Reviewing a nanobody against the DNA-binding repressor PuuR

The target is the DNA-binding transcriptional repressor PuuR from Eubacteriales, shown here as a sequence that may be only one domain of it. The nanobody covers a largely helical, mostly basic surface. Lys14, Arg17, Arg25 and Lys40 supply positive charge, Glu7 is an acidic spot at one side, and Ile24, Ala36 and Cys39 offer small nonpolar patches. Thr23, Ser34 and Gln45 lie in loops.

Structures and outcomes here are all computed by a prediction model, not measured, and may not reflect real binding.

Target sequence: MVTIDMEKTGKKIKEIRKRSGMTIRQVQEACGISAAAVCKWQNGQAMPTLDNLIILADLWDVKMDDLIVRQVS

Starting nanobody sequence: QVQLQESGGGLVQAGDSLRLSCAASGRTSDIELMGWFRQAPGKEREFVAASGRRTMYADSVKGRFTISRNNAKNTVYLQMNSLKPEDTAVYYCVANTDDDDELGRREDDYLYWGQGTQVTVSS

Residues are numbered sequentially along each chain. Most of the starting contacts come from the nanobody's CDR3 loop. Asp98 forms salt bridges with target Lys14 and Arg17, and Asp100 hydrogen-bonds to the backbone of target Ile24 and Arg25. In CDR1, Arg27 pairs with target Glu7. Each candidate below changes the working design, which is replaced only when a candidate is predicted to be better.

1. Candidate 1 combines two CDR3 mutations, aspartate 100 to phenylalanine and leucine 111 to asparagine. The pair is predicted to be damaging, so the starting design remains the working design. Asp100 touches target Thr23 and Ile24 and hydrogen-bonds to the backbone of Ile24 and Arg25, while Leu111 rests on target Lys40. The candidate's own contacts cannot be read reliably. Phenylalanine's side chain cannot form hydrogen bonds, which may be part of the cost.

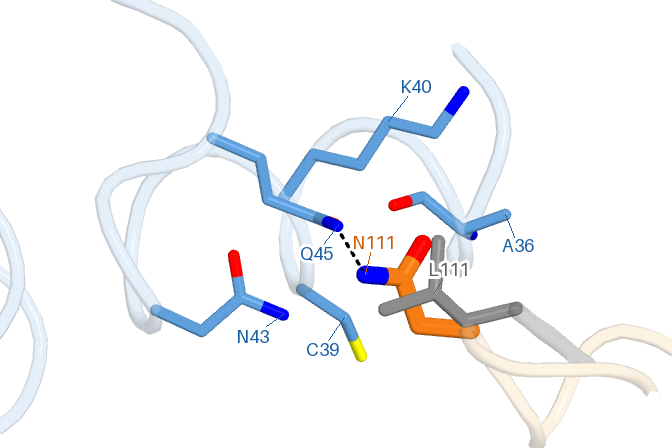
Leucine 111 to asparagine, with the old side chain in gray, the new one in orange and target residues including Ala36, Cys39 and Lys40 in blue. Dashes in these pictures mark polar contacts in a single prediction; the description keeps to bonds found in a majority of the models.

2. Candidate 2 carries asparagine 96 to threonine and leucine 111 to valine, both in CDR3. Together they are predicted to be advantageous, and both enter the working design. Asn96 sits against target Cys39, and Thr96 only grazes it. Val111 keeps Leu111's contact with target Lys40 and adds one with Ala36. A compact nonpolar side chain probably suits this spot, though the two mutations are not separated.

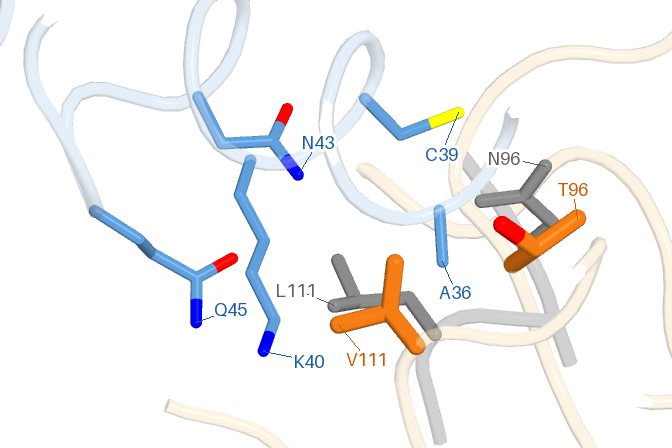
Leucine 111 to valine and asparagine 96 to threonine, near target Ala36, Cys39 and Lys40.

3. Candidate 3 changes aspartate 109 to valine and valine 111 to glutamine. The prediction is strongly damaging, and the working design stands. In CDR3, Asp109 has a salt bridge with target Arg25, and Val111 lies against Ala36 and Lys40. No trustworthy contacts emerge for the replacements. Valine has no charge to offer Arg25, a likely loss, but the share owed to each mutation is unknown.

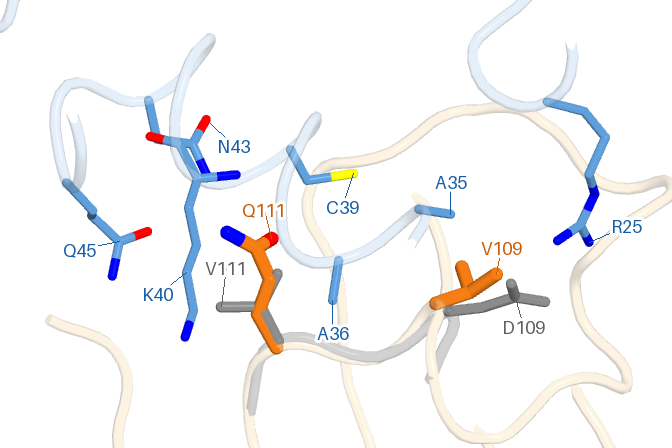
Valine 111 to glutamine and aspartate 109 to valine, laid onto the earlier design's pose, with target Arg25, Ala36 and Lys40 among the residues drawn.

4. Candidate 4 pairs aspartate 99 to tyrosine with leucine 103 to glutamine, again in CDR3. This is predicted to be advantageous, and both mutations join the working design. Asp99 has no steady target contact, whereas Tyr99 brushes Ile24. Leu103 gives up its packing against Ile24, and Gln103 hydrogen-bonds to target Gln28. Nearby, the binder's Glu102 trades a backbone hydrogen bond to Arg25 for a salt bridge, and its Arg106 no longer sits close to that like-charged residue. The salt bridge between binder Glu32 and target Lys14 is lost. The polar match at Gln28 may help, but the gain belongs to the pair.

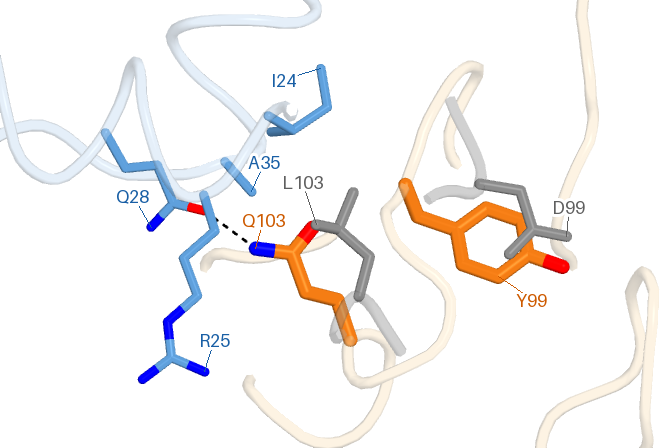
Leucine 103 to glutamine and aspartate 99 to tyrosine, beside target Ile24, Arg25, Gln28 and Ala35.

5. Candidate 5 takes arginine 27 to serine in CDR1 and tyrosine 110 to arginine in CDR3. It is predicted to be strongly damaging and is dropped. Arg27 holds a salt bridge with target Glu7, while Tyr110 makes only slight contact with Ala36. The model does not settle on a readable interface for the candidate. Uncharged serine cannot replace the salt bridge, which plausibly contributes.

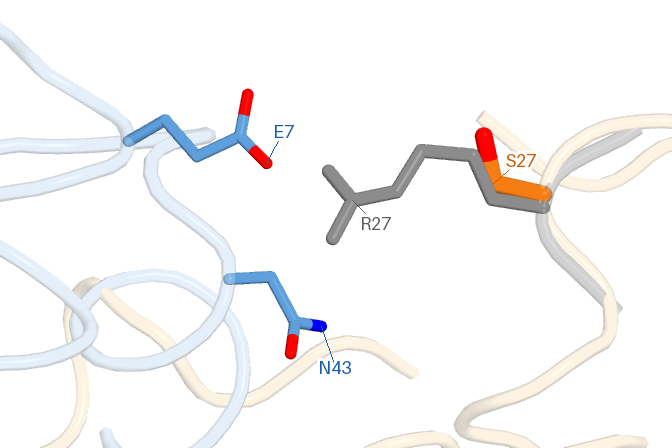
Arginine 27 to serine, laid onto the earlier design's pose, with target Glu7 and Asn43.

6. Candidate 6 tests aspartate 100 to lysine and tyrosine 112 to phenylalanine, both in CDR3. A strongly damaging effect is predicted, leaving the working design as it is. Asp100 makes its hydrogen bonds to the backbone of target Ile24 and Arg25, and Tyr112 both hydrogen-bonds to and packs against Gln45. The new contacts are too uncertain to describe. Lysine brings positive charge close to Arg25, a probable source of repulsion.

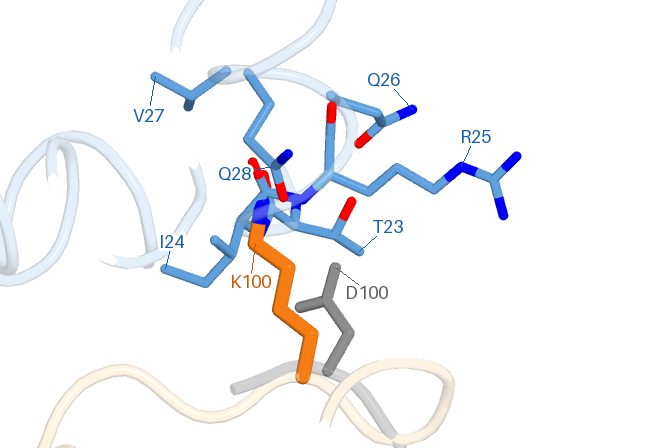
Aspartate 100 to lysine, laid onto the earlier design's pose, near target Thr23, Ile24 and Arg25.

7. Candidate 7 returns glutamine 103 to leucine and changes tyrosine 112 to glutamine. The combination is predicted to be strongly damaging and goes no further. In the working design, Gln103 hydrogen-bonds to target Gln28, and Tyr112 contacts Gln45. How the altered loop would sit remains unclear. Leucine cannot keep the hydrogen bond to Gln28, and glutamine lacks tyrosine's ring, so either change may matter.

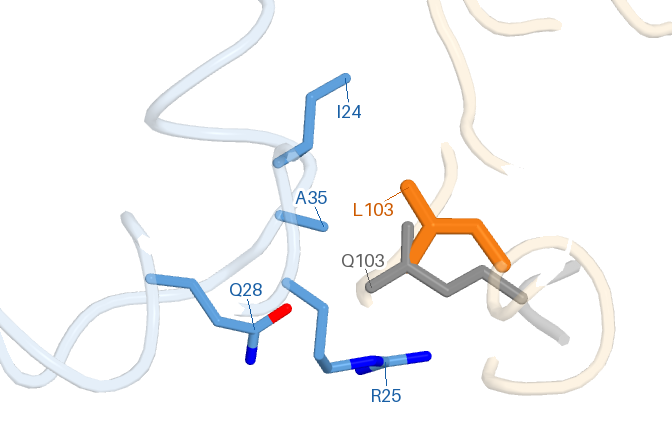
Glutamine 103 to leucine, with target Ile24, Arg25, Gln28 and Ala35.

8. Candidate 8 introduces two aromatic residues, with aspartate 98 to tyrosine and aspartate 109 to phenylalanine. The model expects this to be strongly damaging, and neither is kept. Asp98 forms salt bridges with target Lys14 and Arg17, hydrogen-bonds to Gln42 and touches Ile24. Asp109 now only skims Ala35 and Ala36. The candidate's contacts are not resolved, but losing the negative charge facing two basic residues is a reasonable explanation.

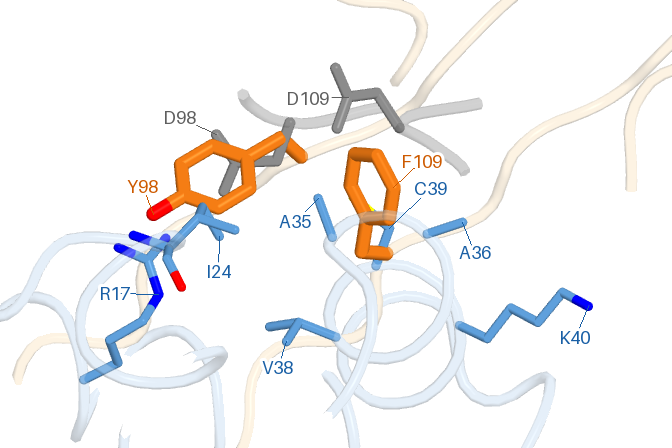
Aspartate 98 to tyrosine and aspartate 109 to phenylalanine, laid onto the earlier design's pose, with target Arg17, Ile24 and Ala36 among the residues drawn.

9. Candidate 9 makes threonine 97 to valine and aspartate 100 to glutamine. Strong damage is predicted, and the working design is unchanged. Thr97 packs against target Asn43 and hydrogen-bonds to it, while Asp100 bonds to the backbone of Ile24 and Arg25. The replacement contacts cannot be assigned. Valine is close to threonine in size but has no polar group for Asn43, which may account for some of the loss.

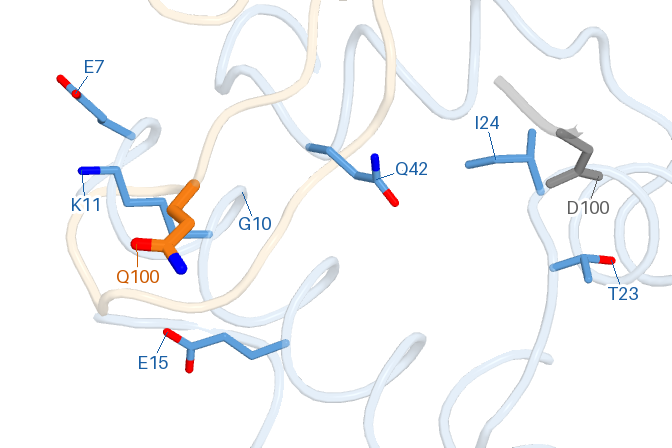
Aspartate 100 to glutamine, laid onto the earlier design's pose, with target Thr23, Ile24 and Gln42 among the residues drawn.

10. Candidate 10 has glutamine 103 to isoleucine and valine 111 to leucine. It is predicted to be strongly damaging, even though both new side chains find contacts. Ile103 packs against target Ile24, Arg25 and Ala35 but loses the hydrogen bond to Gln28. Leu111 touches Ala36, Cys39 and Lys40. Elsewhere, binder residues Gln1 and Tyr112 lose their packing on Gln45, and binder Arg106 again lies near like-charged Arg25. The added nonpolar contact apparently does not make up for these changes, though the contacts do not fully explain so large a drop.

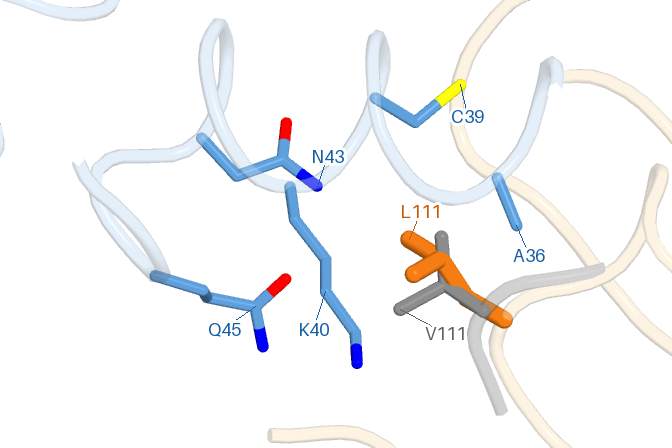
Valine 111 to leucine, near target Ala36, Cys39, Lys40, Asn43 and Gln45.

11. Candidate 11 swaps threonine 96 for leucine and tyrosine 99 for arginine. The outlook is strongly damaging, so Thr96 and Tyr99 remain. Both make only light contact in the working design, Thr96 with target Cys39 and Tyr99 with Ile24. The candidate yields no dependable contacts. Arginine puts a charge beside nonpolar Ile24, a possible mismatch, but the contacts alone do not explain the size of the effect.

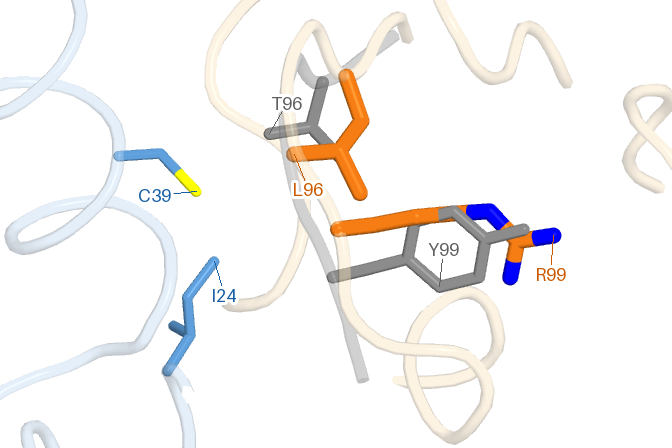
Threonine 96 to leucine and tyrosine 99 to arginine, with target Ile24 and Cys39.

12. Candidate 12 brings threonine 97 to histidine and glutamine 103 to glutamate. These mutations are predicted to be strongly damaging and are set aside. Thr97 hydrogen-bonds to target Asn43, and Gln103 to Gln28. Neither new contact can be read with confidence. Histidine is polar but much bulkier than threonine, so crowding near Asn43 is one possible reason.

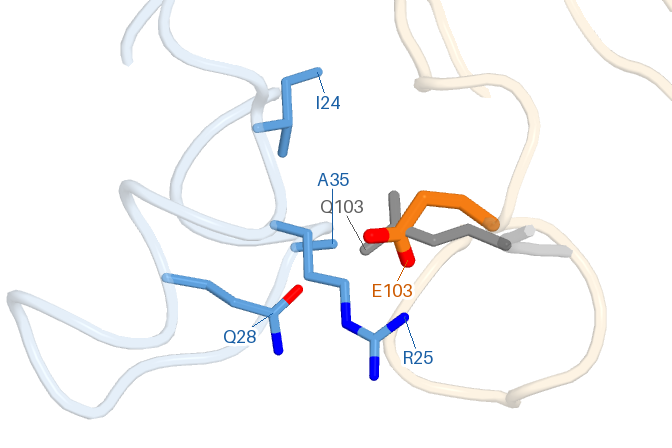
Glutamine 103 to glutamate, beside target Ile24, Arg25, Gln28 and Ala35.

13. Candidate 13 combines threonine 96 to tyrosine with aspartate 100 to glutamate. Again the prediction is strongly damaging, and the working design holds. Thr96 lightly touches target Cys39, and Asp100 binds the backbone of Ile24 and Arg25. The model offers no firm placement for either new side chain. Both are larger than those they replace, so a tight fit may be disturbed.

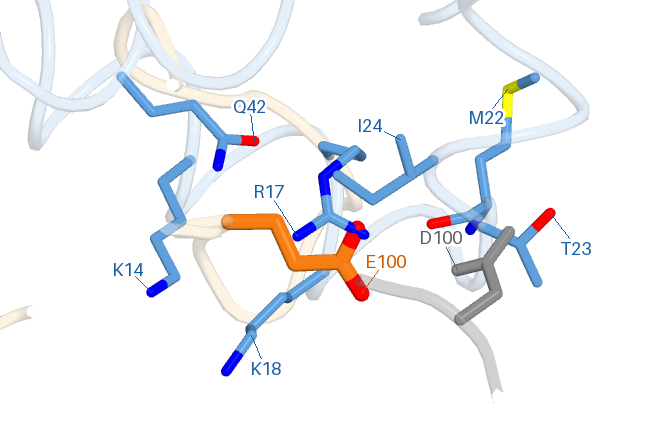
Aspartate 100 to glutamate, laid onto the earlier design's pose, with target Lys14, Arg17, Thr23 and Ile24 among the residues drawn.

14. Candidate 14 joins arginine 27 to lysine in CDR1 with tyrosine 112 to glycine in CDR3. It is predicted to be damaging, and the working design keeps both original residues. Lys27 preserves the salt bridge with target Glu7. Gly112, however, has no steady contact where Tyr112 reached Gln45, and binder Val111 loses its packing on Lys40. Glycine has no side chain to fill tyrosine's place, so the loss more likely lies there, although the mutations are not tested apart.

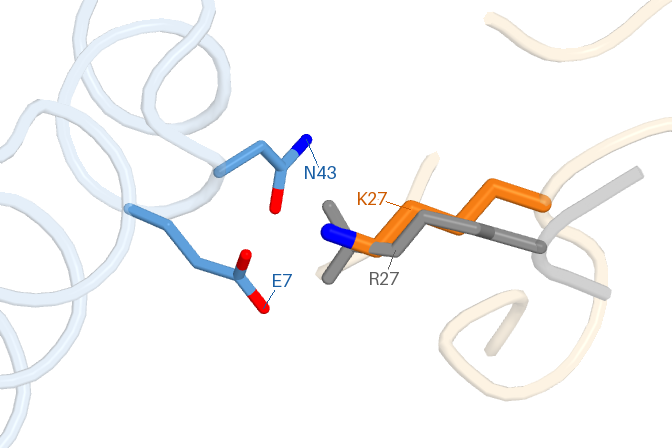
Arginine 27 to lysine, with target Glu7 and Asn43.

15. Candidate 15 repeats aspartate 100 to glutamate, this time with tyrosine 110 to phenylalanine. The result is predicted to be strongly damaging, and the pair is not adopted. Glu100 still touches target Thr23 and Ile24 and bonds to the backbone of Ile24, but it loses the bond to the backbone of Arg25. Phe110 grazes Ala36 just as Tyr110 does. Glutamate's extra length may spoil the fit, yet this modest change in contacts does not account for the full drop.

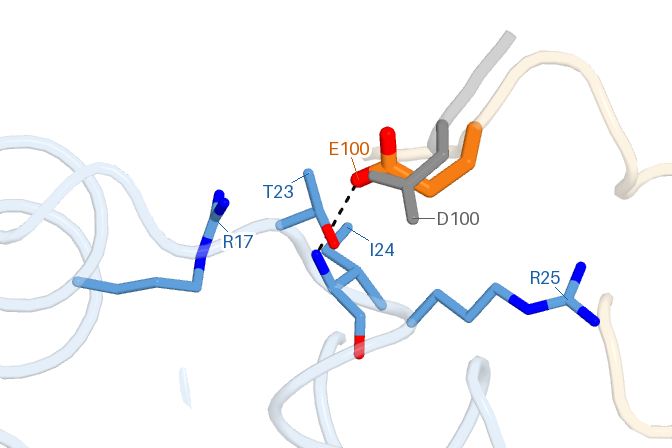
Aspartate 100 to glutamate, near target Arg17, Thr23, Ile24 and Arg25.

16. Candidate 16 alters aspartate 98 to glutamate and aspartate 108 to phenylalanine. Strongly damaging is the prediction, and both aspartates stay. Asp98 pairs with target Lys14 and Arg17, while Asp108 packs against Ser34 and shares a backbone-to-backbone hydrogen bond with Ala36. No clear interface is available for the candidate. Glutamate keeps the charge of Asp98, so its greater length, the large ring at 108, or both may be at fault.

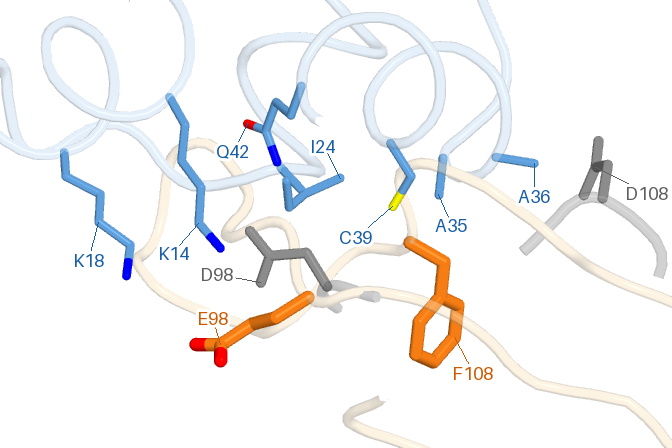
Aspartate 98 to glutamate and aspartate 108 to phenylalanine, laid onto the earlier design's pose, with target Lys14, Ala36 and Gln42 among the residues drawn.

17. Candidate 17 sets tyrosine 99 back to aspartate and changes glutamine 103 to isoleucine. It is predicted to be strongly damaging and is discarded. Asp99 has no steady contact, and Ile103 merely grazes target Arg25 and Ala35 in place of the hydrogen bond to Gln28. Binder Asp100 also loses its bond to the backbone of Arg25, and binder Glu102 its salt bridge with that residue. Isoleucine cannot hydrogen-bond to Gln28 through its side chain, which probably contributes.

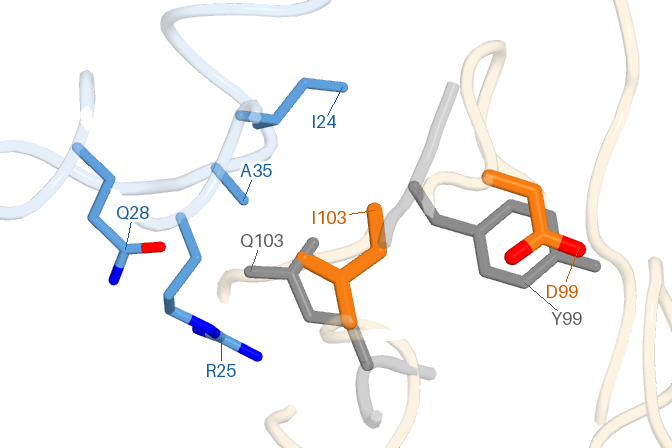
Glutamine 103 to isoleucine and tyrosine 99 to aspartate, with target Ile24, Arg25, Gln28 and Ala35.

18. Candidate 18 tries aspartate 100 to methionine and glutamine 103 to asparagine. The two are predicted to be strongly damaging together, and the working design is retained. Asp100 bonds to the backbone of target Ile24 and Arg25, and Gln103 to Gln28. The contacts of the new pair are indeterminate. Methionine has neither aspartate's charge nor its hydrogen-bonding ability, a likely handicap, while asparagine is polar but shorter than glutamine.

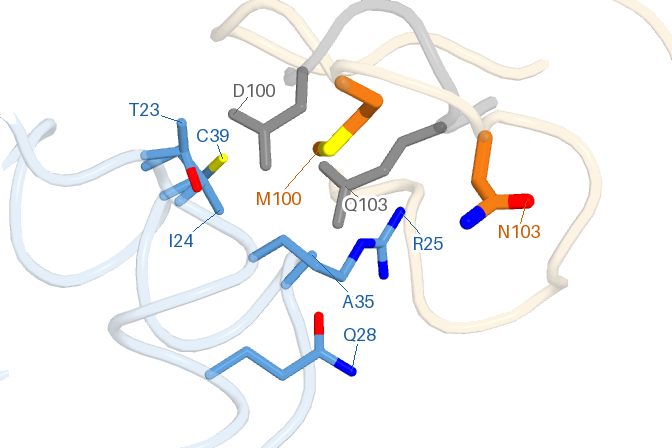
Aspartate 100 to methionine and glutamine 103 to asparagine, with target Thr23, Ile24, Arg25 and Gln28 among the residues drawn.

The best design overall is the one from candidate 4. It carries asparagine 96 to threonine, leucine 111 to valine, aspartate 99 to tyrosine and leucine 103 to glutamine, and is predicted to be far better than the start.

Final nanobody sequence: QVQLQESGGGLVQAGDSLRLSCAASGRTSDIELMGWFRQAPGKEREFVAASGRRTMYADSVKGRFTISRNNAKNTVYLQMNSLKPEDTAVYYCVATTDYDDEQGRREDDYVYWGQGTQVTVSS

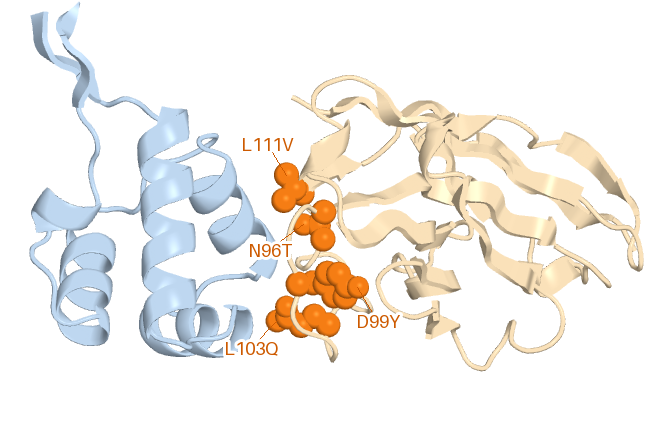
The whole final complex, with the target in pale blue, the binder in pale orange and the side chains that differ from the start as orange spheres.

What the predictions favor for this target is an acidic, closely fitted CDR3. Position 98 calls for aspartate facing Lys14 and Arg17, and position 100 for aspartate reaching the backbone of Ile24 and Arg25. Even glutamate does poorly in the pairs tested at each, so charge alone does not seem to be enough. Threonine at 97 suits Asn43, being both small and polar. Glutamine at 103 suits Gln28, and every replacement tried there, whether nonpolar, acidic or shorter, belongs to a losing pair. Tyrosine at 112 serves Gln45, and a positive charge at 27 serves Glu7.

Valine at 111 looks preferable to leucine, asparagine or glutamine, and tyrosine at 99 to aspartate or arginine. Threonine at 96 appears only in better designs, but its contact is slight. Aspartate at 108 and 109 is best left alone, though each was changed only alongside another residue.

The things to avoid are added bulk at 96 and 97, loss of acid at 98 or 100, and nonpolar side chains at 103. Because every candidate changes two residues, these preferences are inferences from pairs, and single mutations would be the clearest way to test them.